An aspartate on a helix of the DUF3791 domain-containing protein from Bacteroidales stood out in the site studied here: it was hydrogen bonded to the backbone of the nanobody's CDR3 loop, right beside a patch of nonpolar side chains. All structures and outcomes described below came from computation rather than experiment.

The target sequence: MDKEIHNKVEYVVAIISEFAKAKHLTQSQAFRYLRRFKGISLINLHYNIMHTLRMEDVLDDLTAYCRRQGGAIA

The starting nanobody: EVQLVESGGGVVQPGGSLRLSCAASGFTISSSVMYWYRQAAGIERELIAAIRRGGITNYVDSVKGRFTISRDNSENTMYLQMNSLRAEDTGLYYCARSTIGPKLVLISGDEIDSWGQGTLVTVSS

Computed backbone of the complex, before any changes:
């Protein structure tokens, strides 16, 4: 696996894990929610700048985006 | 009426510097998240830098350490200082704003409220 692709996958998994913890979900629940409400698409779009933000800011931005996409999780 | 007007683009040799300006009218730049995007030929616009309320800045890795985003609230103007320019920095540079929220950096491109016209930067030997 290409090193860049491996690093991106690890980062996406970490975000899902942190989102699950913050929202009191299992990782599977968090992944399905983020996928359904375009959170995964946002992560992919902004990977190159996203890891320069604090994790709490990433989670806030993801939460707000998913809500704009129809999700109910605050 | 909201307007963003970029200036400062031009032709420069590799290793050179340029300072881009984004003059804003119709809103106060300190109340919005402001962005610089760049578009090389044949490629979609990419976000390269953001500045949010409080002056917190973020950059993609390819420009970090070479580019500096700033703003002058008294002139209602945002700047991009570009140093150590490379051929791959060639492209059309856009400033942009979002009104979704003053803390939100990560948004979809279709959520950008206002774009400037763009200013061309050409880095060639």
């Amino acid at each position: 696996m290409d090193k860049e692709i491996h690093n991106k996958v690890e980062y996406v998994v970490a975000i899902i894990s942190e989102f699950a913890k913050a929202k009191h979900l299992t990782q599977s629940q968090a992944f399905r929610y983020l996928r359904r409400f375009k959170g995964i698409s946002l992560i992919n779009l902004h990977y190159n700048i996203m890891h320069t933000l604090r994790m709490e800011d990433v989670l806030d931005d993801l939460t707000a985006y998913c809500r704009r996409q129809g999700g109910a999780i605050a | 009426e909201v307007q963003l007007v970029e200036s400062g683009g031009g032709v420069v040799q590799p290793g050179g510097s340029l300072r881009l300006s984004c003059a804003a009218s119709g809103f106060t730049i300190s109340s919005s998240v402001m962005y610089w995007y760049r578009q090389a030929a044949g490629i979609e616009r990419e976000l390269i830098a953001a500045i949010r309320r409080g002056g917190i800045t973020n950059y993609v890795d390819s420009v970090k350490g070479r580019f500096t985003i700033s703003r002058d609230n008294s002139e209602n103007t945002m700047y991009l200082q570009m140093n150590s320019l490379r051929a791959e920095d060639t492209g059309l540079y856009y400033c942009a704003r979002s009104t979704i929220g003053p803390k939100l950096v990560l948004i979809s491109g279709d959520e950008i409220d206002s774009w400037g016209q763009g200013t061309l930067v050409t880095v060639s030997s």

Numbering runs sequentially along each chain, not by an antibody scheme. The aspartate was target D61, and its partners were nanobody V105 and L106. Nearby, CDR2 and the framework lay against target I49 and its neighbours. Each mutant was made from, and compared with, the best nanobody so far, called the parent.

The first mutant combined N to Y at position 58 in CDR2 with I to Y at position 107 in CDR3. N58 had hydrogen bonded to target T52 and rested against I49 and L53, while the backbone of I107 had bonded to target H46. Predicted binding was greatly reduced, and no reliable pose emerged. A ring may not fit where the small amide sat, but neither substitution was tested alone.

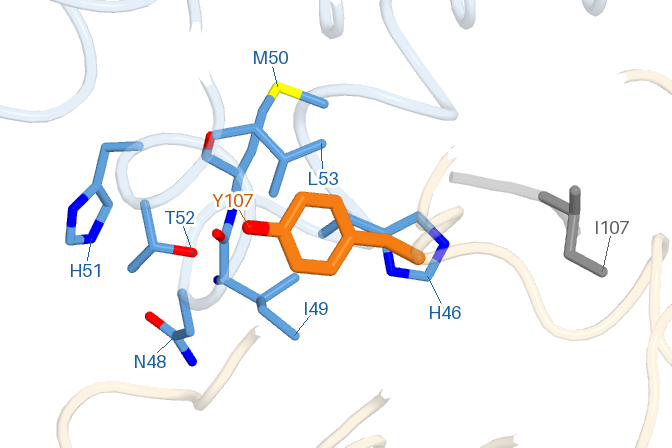
I to Y at position 107, overlaid on the parent's pose, with the old side chain gray, the new one orange and target residues including H46, I49 and M50 blue. Each close-up shows one of several predicted models, with close polar atoms joined by dashes; the description keeps to bonds found in a majority of the models.

V to K at position 105 altered a CDR3 residue whose backbone bonded to target D61. This mutant ranked far worse and could not be placed with confidence. Valine's branched side chain favors an extended backbone, so it may have held the loop in shape better than a flexible, charged lysine.

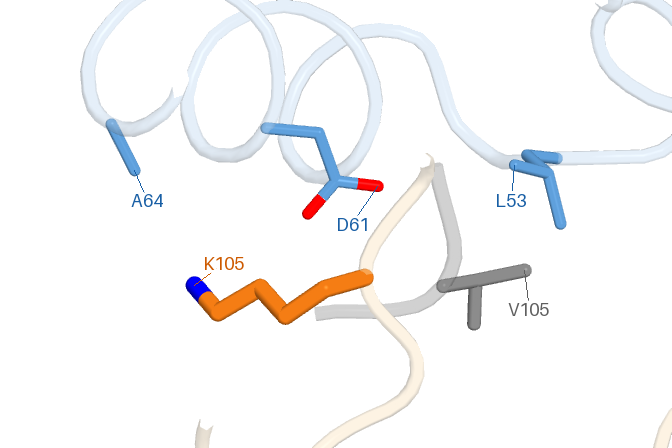
V to K at position 105, with target L53, D61 and A64.

In CDR2, Y to F at position 59 removed the hydroxyl from a residue that only grazed target N48, I49 and T52. Predicted binding was unchanged. The phenylalanine still brushed I49 and T52, suggesting that the hydroxyl contributed little.

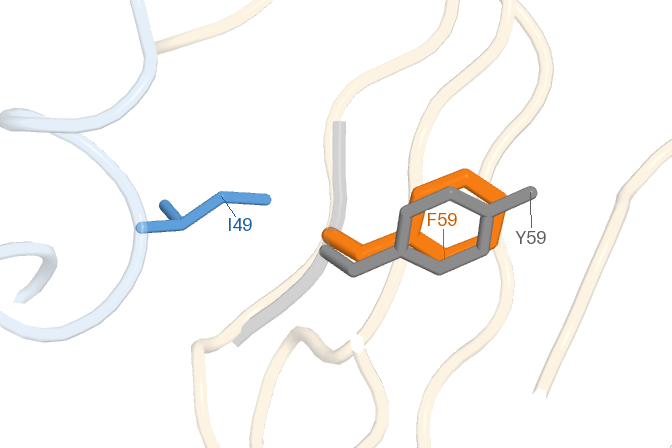
Y to F at position 59, with target I49.

K to R at position 103 came with L to F at position 104, both in CDR3. The lysine had lightly touched target D61, and the leucine had lain against D61 and A64. The pair was predicted to be harmless, but brought no gain. F104 kept the same partners, and R103 formed a salt bridge with target D60, perhaps too exposed to water to be worth much.

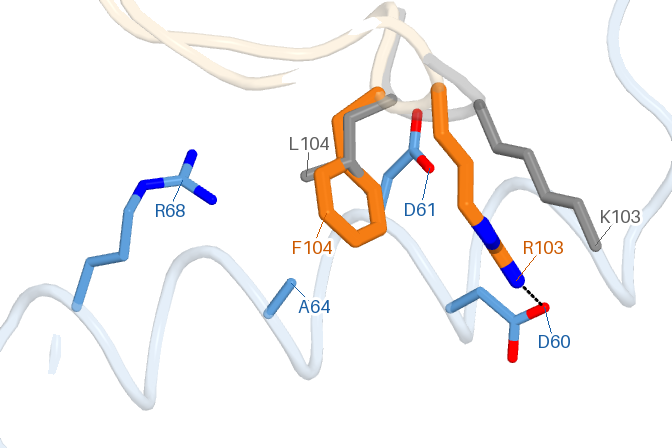
L to F at position 104 and K to R at position 103, with target D60, D61 and A64.

K to R at position 103 was next joined by S to V at position 108 and E to Y at position 111. Both S108 and E111, further along CDR3, had leaned on target Y65, and E111 had formed a salt bridge with target R68. Predicted affinity was much lower, with no dependable model of the complex. Losing the bridge or crowding Y65 could each have been responsible.

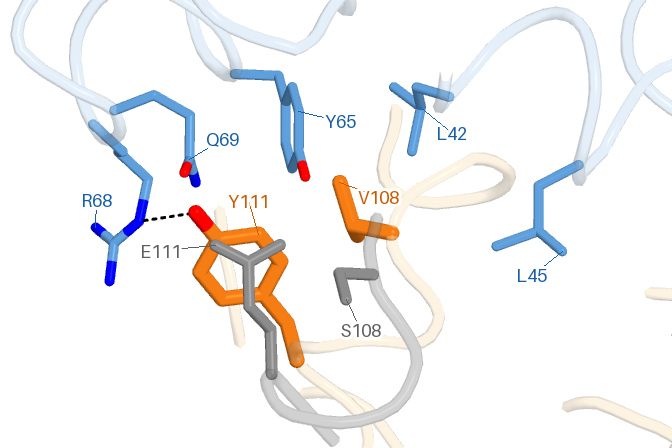
E to Y at position 111 and S to V at position 108, with target residues including Y65 and R68.

L to H at position 104 put a polar ring where leucine had met target D61 and A64. The mutant ranked better and became the parent. Histidine preserved that packing and added a hydrogen bond to D61, while nanobody L106 gained contact with target V58. A side chain able both to pack and to donate a hydrogen bond plausibly suited this acidic surface.

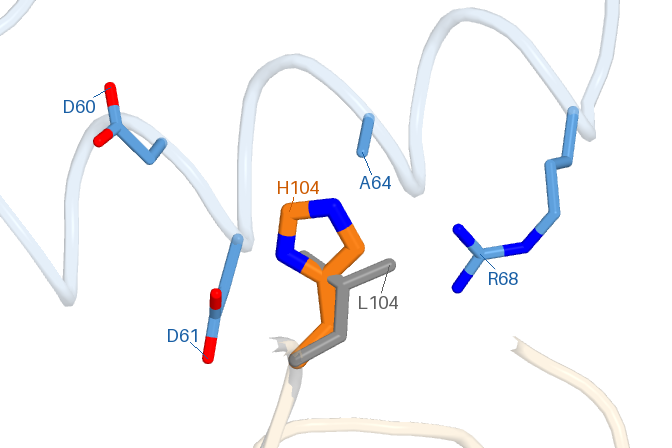
L to H at position 104, with target D60, D61, A64 and R68.

G to L at position 109 and D to S at position 110 changed a stretch of CDR3 where the glycine skimmed target L45 and the aspartate had no lasting partner. Together they were predicted to be helpful, and both were kept. The contacts stayed as they were and did not explain the gain.

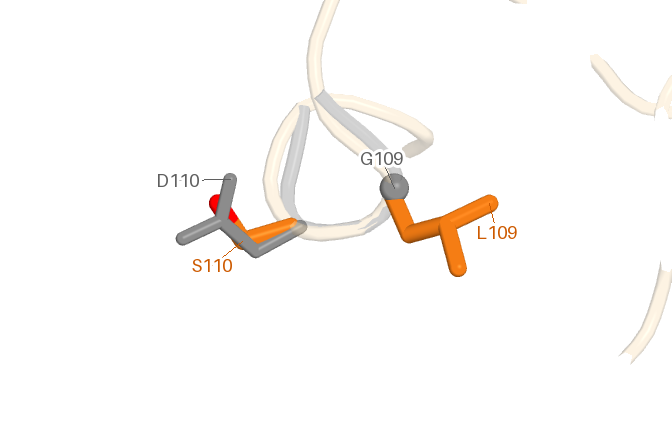
G to L at position 109 and D to S at position 110, with no target residue near enough to show.

S to A at position 108 took the hydroxyl off a residue lying against target Y65. The ranking hardly moved, so the parent stayed. Alanine made the same contact, which suggested that the hydroxyl was dispensable.

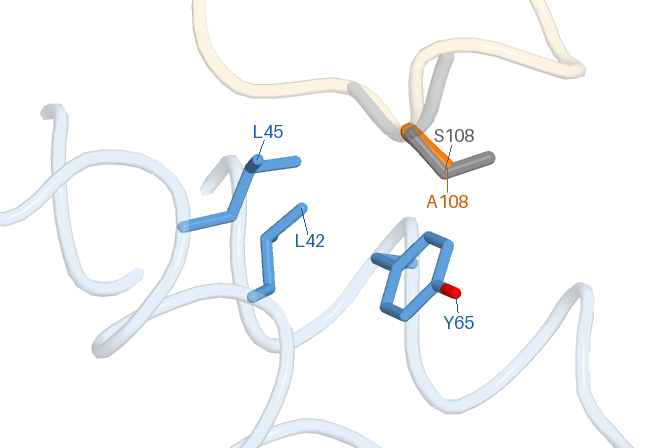
S to A at position 108, with target L42, L45 and Y65.

Another mutant carried I to R at position 56 in CDR2, H to Y at position 104 and S to A at position 108. I56 had made no stable contact, whereas H104 had engaged target D61 and A64, and S108 target Y65. Predicted binding was improved, and all three were carried forward. R56 formed a salt bridge with target D57, although it also approached the like charge of target R54. Y104 kept the packing without histidine's hydrogen bond, and A108 stayed against Y65. Elsewhere, framework E46 gained a hydrogen bond to target N48, and nanobody V105 met target L53. Since the alanine alone had been neutral, the new bridge or the larger ring was the likelier cause, but their effects could not be separated.

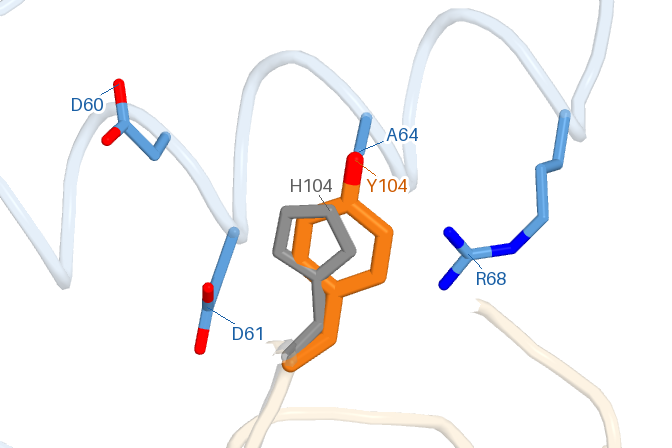
H to Y at position 104, with target D60, D61, A64 and R68.

K to N at position 103 replaced the lysine that grazed target D61 with a shorter, neutral residue. Predicted affinity was higher, making this the new parent. The asparagine had no regular partner, and nanobody V105 lost its contact with target L53, so the contacts offered no clear reason.

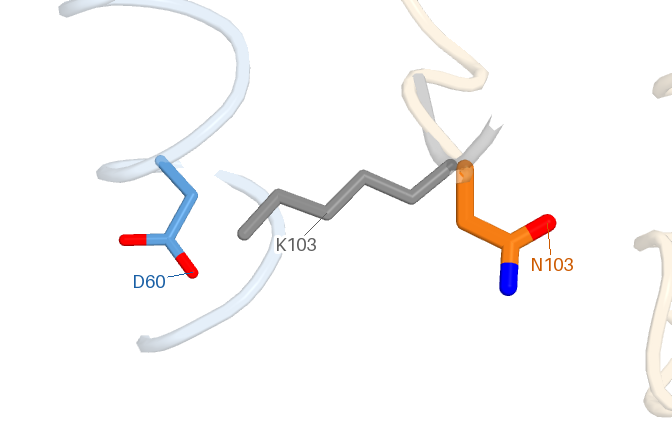
K to N at position 103, with target D60.

Y to R at position 59 was paired with L to P at position 106. Y59 had been peripheral, while L106 had nestled among target H46, M50, L53, V58 and D61 and bonded to D61 through its backbone. The pair was predicted to weaken binding severely, and the pose became uncertain. Proline was the likelier cause, since it lacks both leucine's reach and a backbone NH, though it was not tested alone.

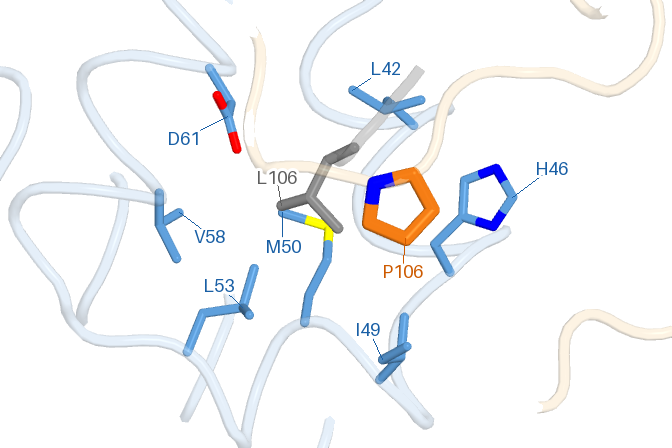
L to P at position 106, with target residues including H46, M50, L53, V58 and D61.

R to I at position 56 and Y to L at position 104 restored two starting residues, alongside E to Q at position 111. R56 had paired with target D57, Y104 had covered target D61 and A64, and E111 had engaged target Y65 and R68. The mutant ranked far worse and had no convincing pose. Giving up both salt bridges may have contributed, as glutamine keeps glutamate's shape but not its charge.

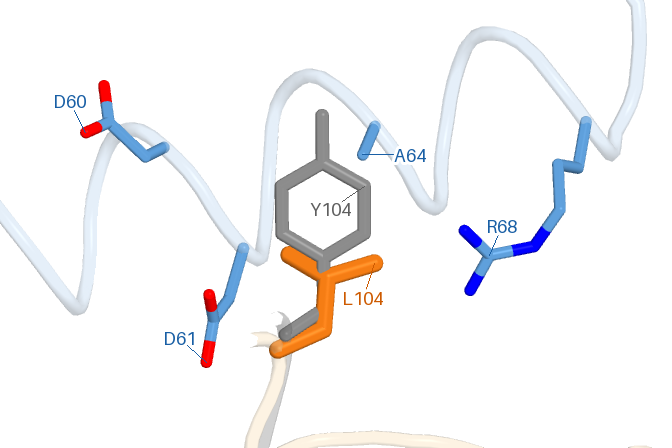
Y to L at position 104, with target D60, D61, A64 and R68.

I to Q at position 107 gave a polar side chain to the residue whose backbone bonded to target H46. It was predicted to be harmless, but was not adopted. The bond survived, presumably because it did not depend on the side chain. Nanobody Y104 picked up target D60, while L106 lost target V58.

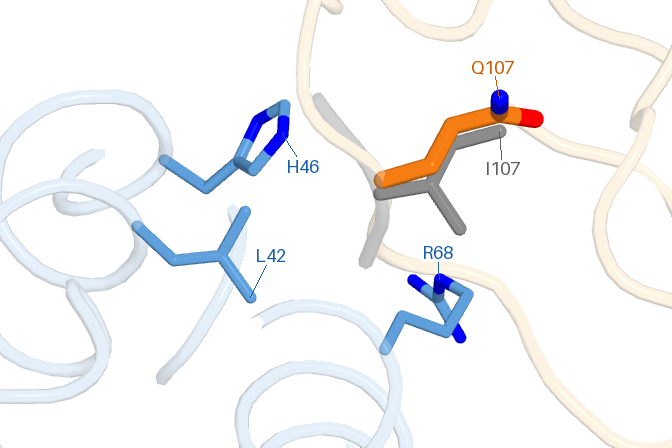
I to Q at position 107, with target L42, H46 and R68.

V to N at position 105 and E to W at position 111 were tried together. The valine's backbone had bonded to target D61, and the glutamate had met target Y65 and R68. Predicted binding was sharply reduced, leaving no trustworthy structure to inspect. A less ordered loop and a missing salt bridge were both plausible causes.

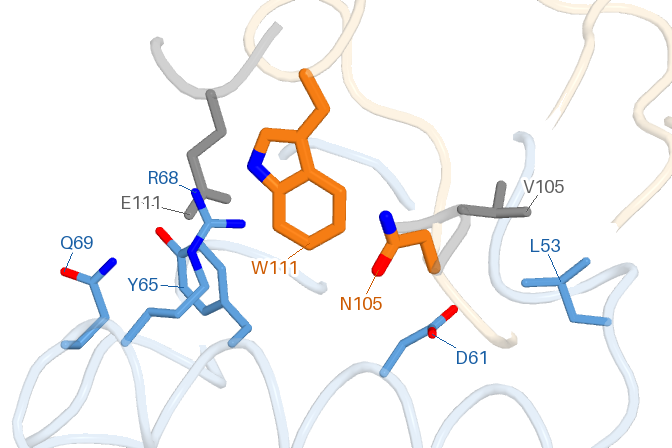
E to W at position 111 and V to N at position 105, with target residues including D61, Y65 and R68.

I to L at position 107 exchanged one isomer for another at the backbone link to target H46. The mutant ranked level with the parent, which was retained. The link persisted, again suggesting that the main chain did the work here.

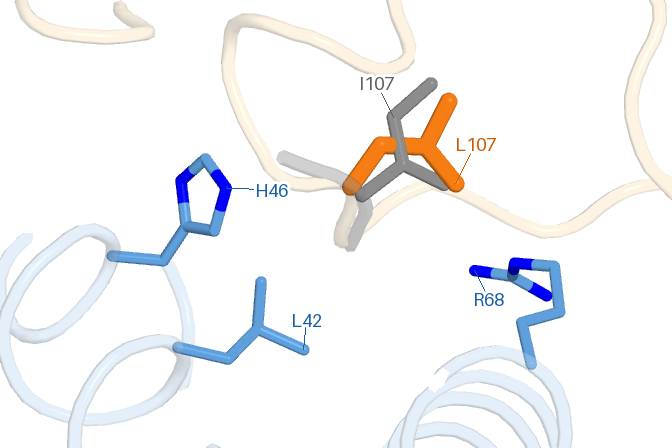
I to L at position 107, with target L42, H46 and R68.

R to I at position 52 replaced a CDR2 arginine that formed a salt bridge with target D57. Predicted binding was essentially unchanged, and the parent stood. Isoleucine had no lasting contact, but nanobody V105 regained target L53, and nanobody R56 no longer sat close to target R54. R56 still paired with D57, which may have made R52 redundant.

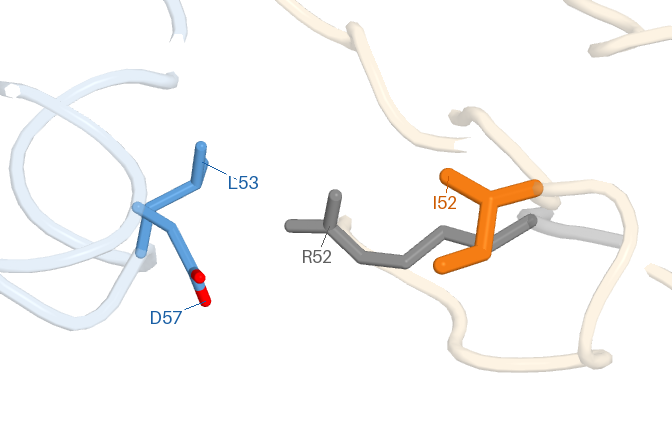
R to I at position 52, with target L53 and D57.

I to P at position 100 changed a CDR3 residue that rested against target R68. The substitution was predicted to be harmful. Proline did not maintain the contact, so lost packing was a likely reason, perhaps along with a stiffened backbone.

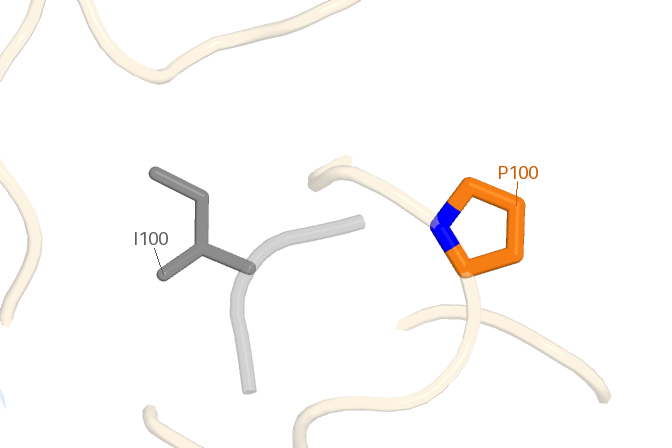
I to P at position 100, with the parent overlaid on the mutant's pose and no target residue near enough to show.

N to W at position 58 was combined with V to N at position 105. N58 had bonded to target T52 beside I49 and L53, and the backbone of V105 to target D61. Predicted affinity was far lower, and the nanobody could not be reliably positioned. Every mutant altered at either position had fared similarly, so crowding near T52, a changed CDR3 shape or both may have been at work.

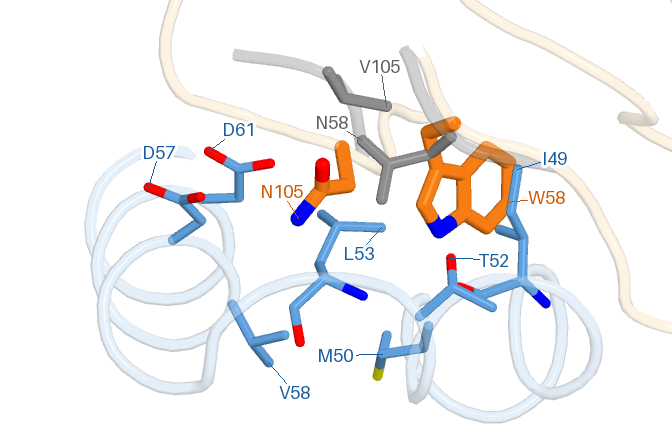
N to W at position 58 and V to N at position 105, overlaid on the parent's pose, with target residues including I49, T52, L53 and D61.

I to L at position 100 and I to P at position 107 replaced the isoleucines that met target R68 and H46, respectively. This mutant ranked much worse. L100 only brushed R68, while P107 kept the backbone bond to H46. Framework L47 lost target H46 and nanobody L106 lost target V58, although Y104 gained target D60. Looser packing against R68 or a loop distorted by proline could explain the drop.

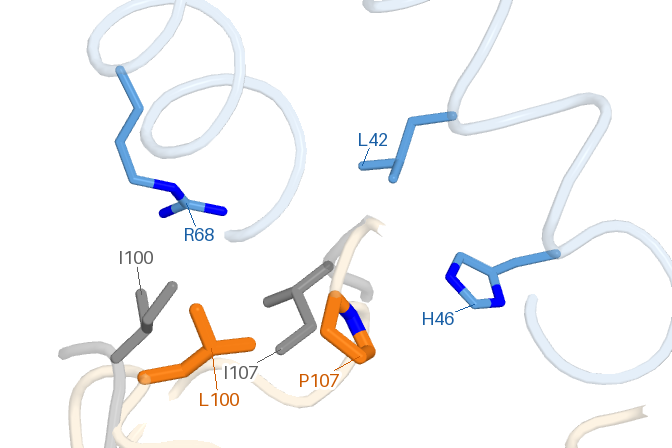
I to P at position 107 and I to L at position 100, with target L42, H46 and R68.

The best design was therefore the parent established by K to N at position 103. It differed from the start by R56, N103, Y104, A108, L109 and S110, ranked far better, and had a confidently predicted interface.

Its sequence: EVQLVESGGGVVQPGGSLRLSCAASGFTISSSVMYWYRQAAGIERELIAAIRRGGRTNYVDSVKGRFTISRDNSENTMYLQMNSLRAEDTGLYYCARSTIGPNYVLIALSEIDSWGQGTLVTVSS

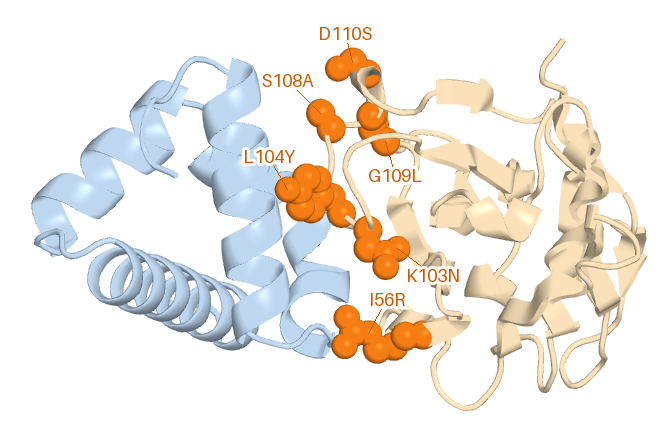
The final complex, with the target pale blue, the nanobody pale orange and the side chains that differ from the start as orange spheres.

For this target, the predictions favored a CDR3 whose backbone at positions 105 to 107 bonded to target D61 and H46, with valine at 105 and leucine at 106 filling the nonpolar patch. Around that core they favored a polar ring, histidine or tyrosine, at 104, a small residue at 108 against target Y65, and isoleucine at 100 and glutamate at 111 beside target R68. In CDR2 they favored a compact hydrogen-bonding asparagine at 58 for target T52 and an arginine within reach of target D57, with framework L47 and V60 covering target I49. A neutral asparagine at 103 and the pair L109 and S110 were also preferred, for reasons the contacts did not reveal.

Position 107 accepted leucine or glutamine, and 59 accepted phenylalanine. The clearest things to avoid were lysine at 105 and proline at 100. Large aromatics at 58, loss of the negative charge at 111 and proline at 106 or 107 also looked unfavorable, though each was seen only in combination with other substitutions.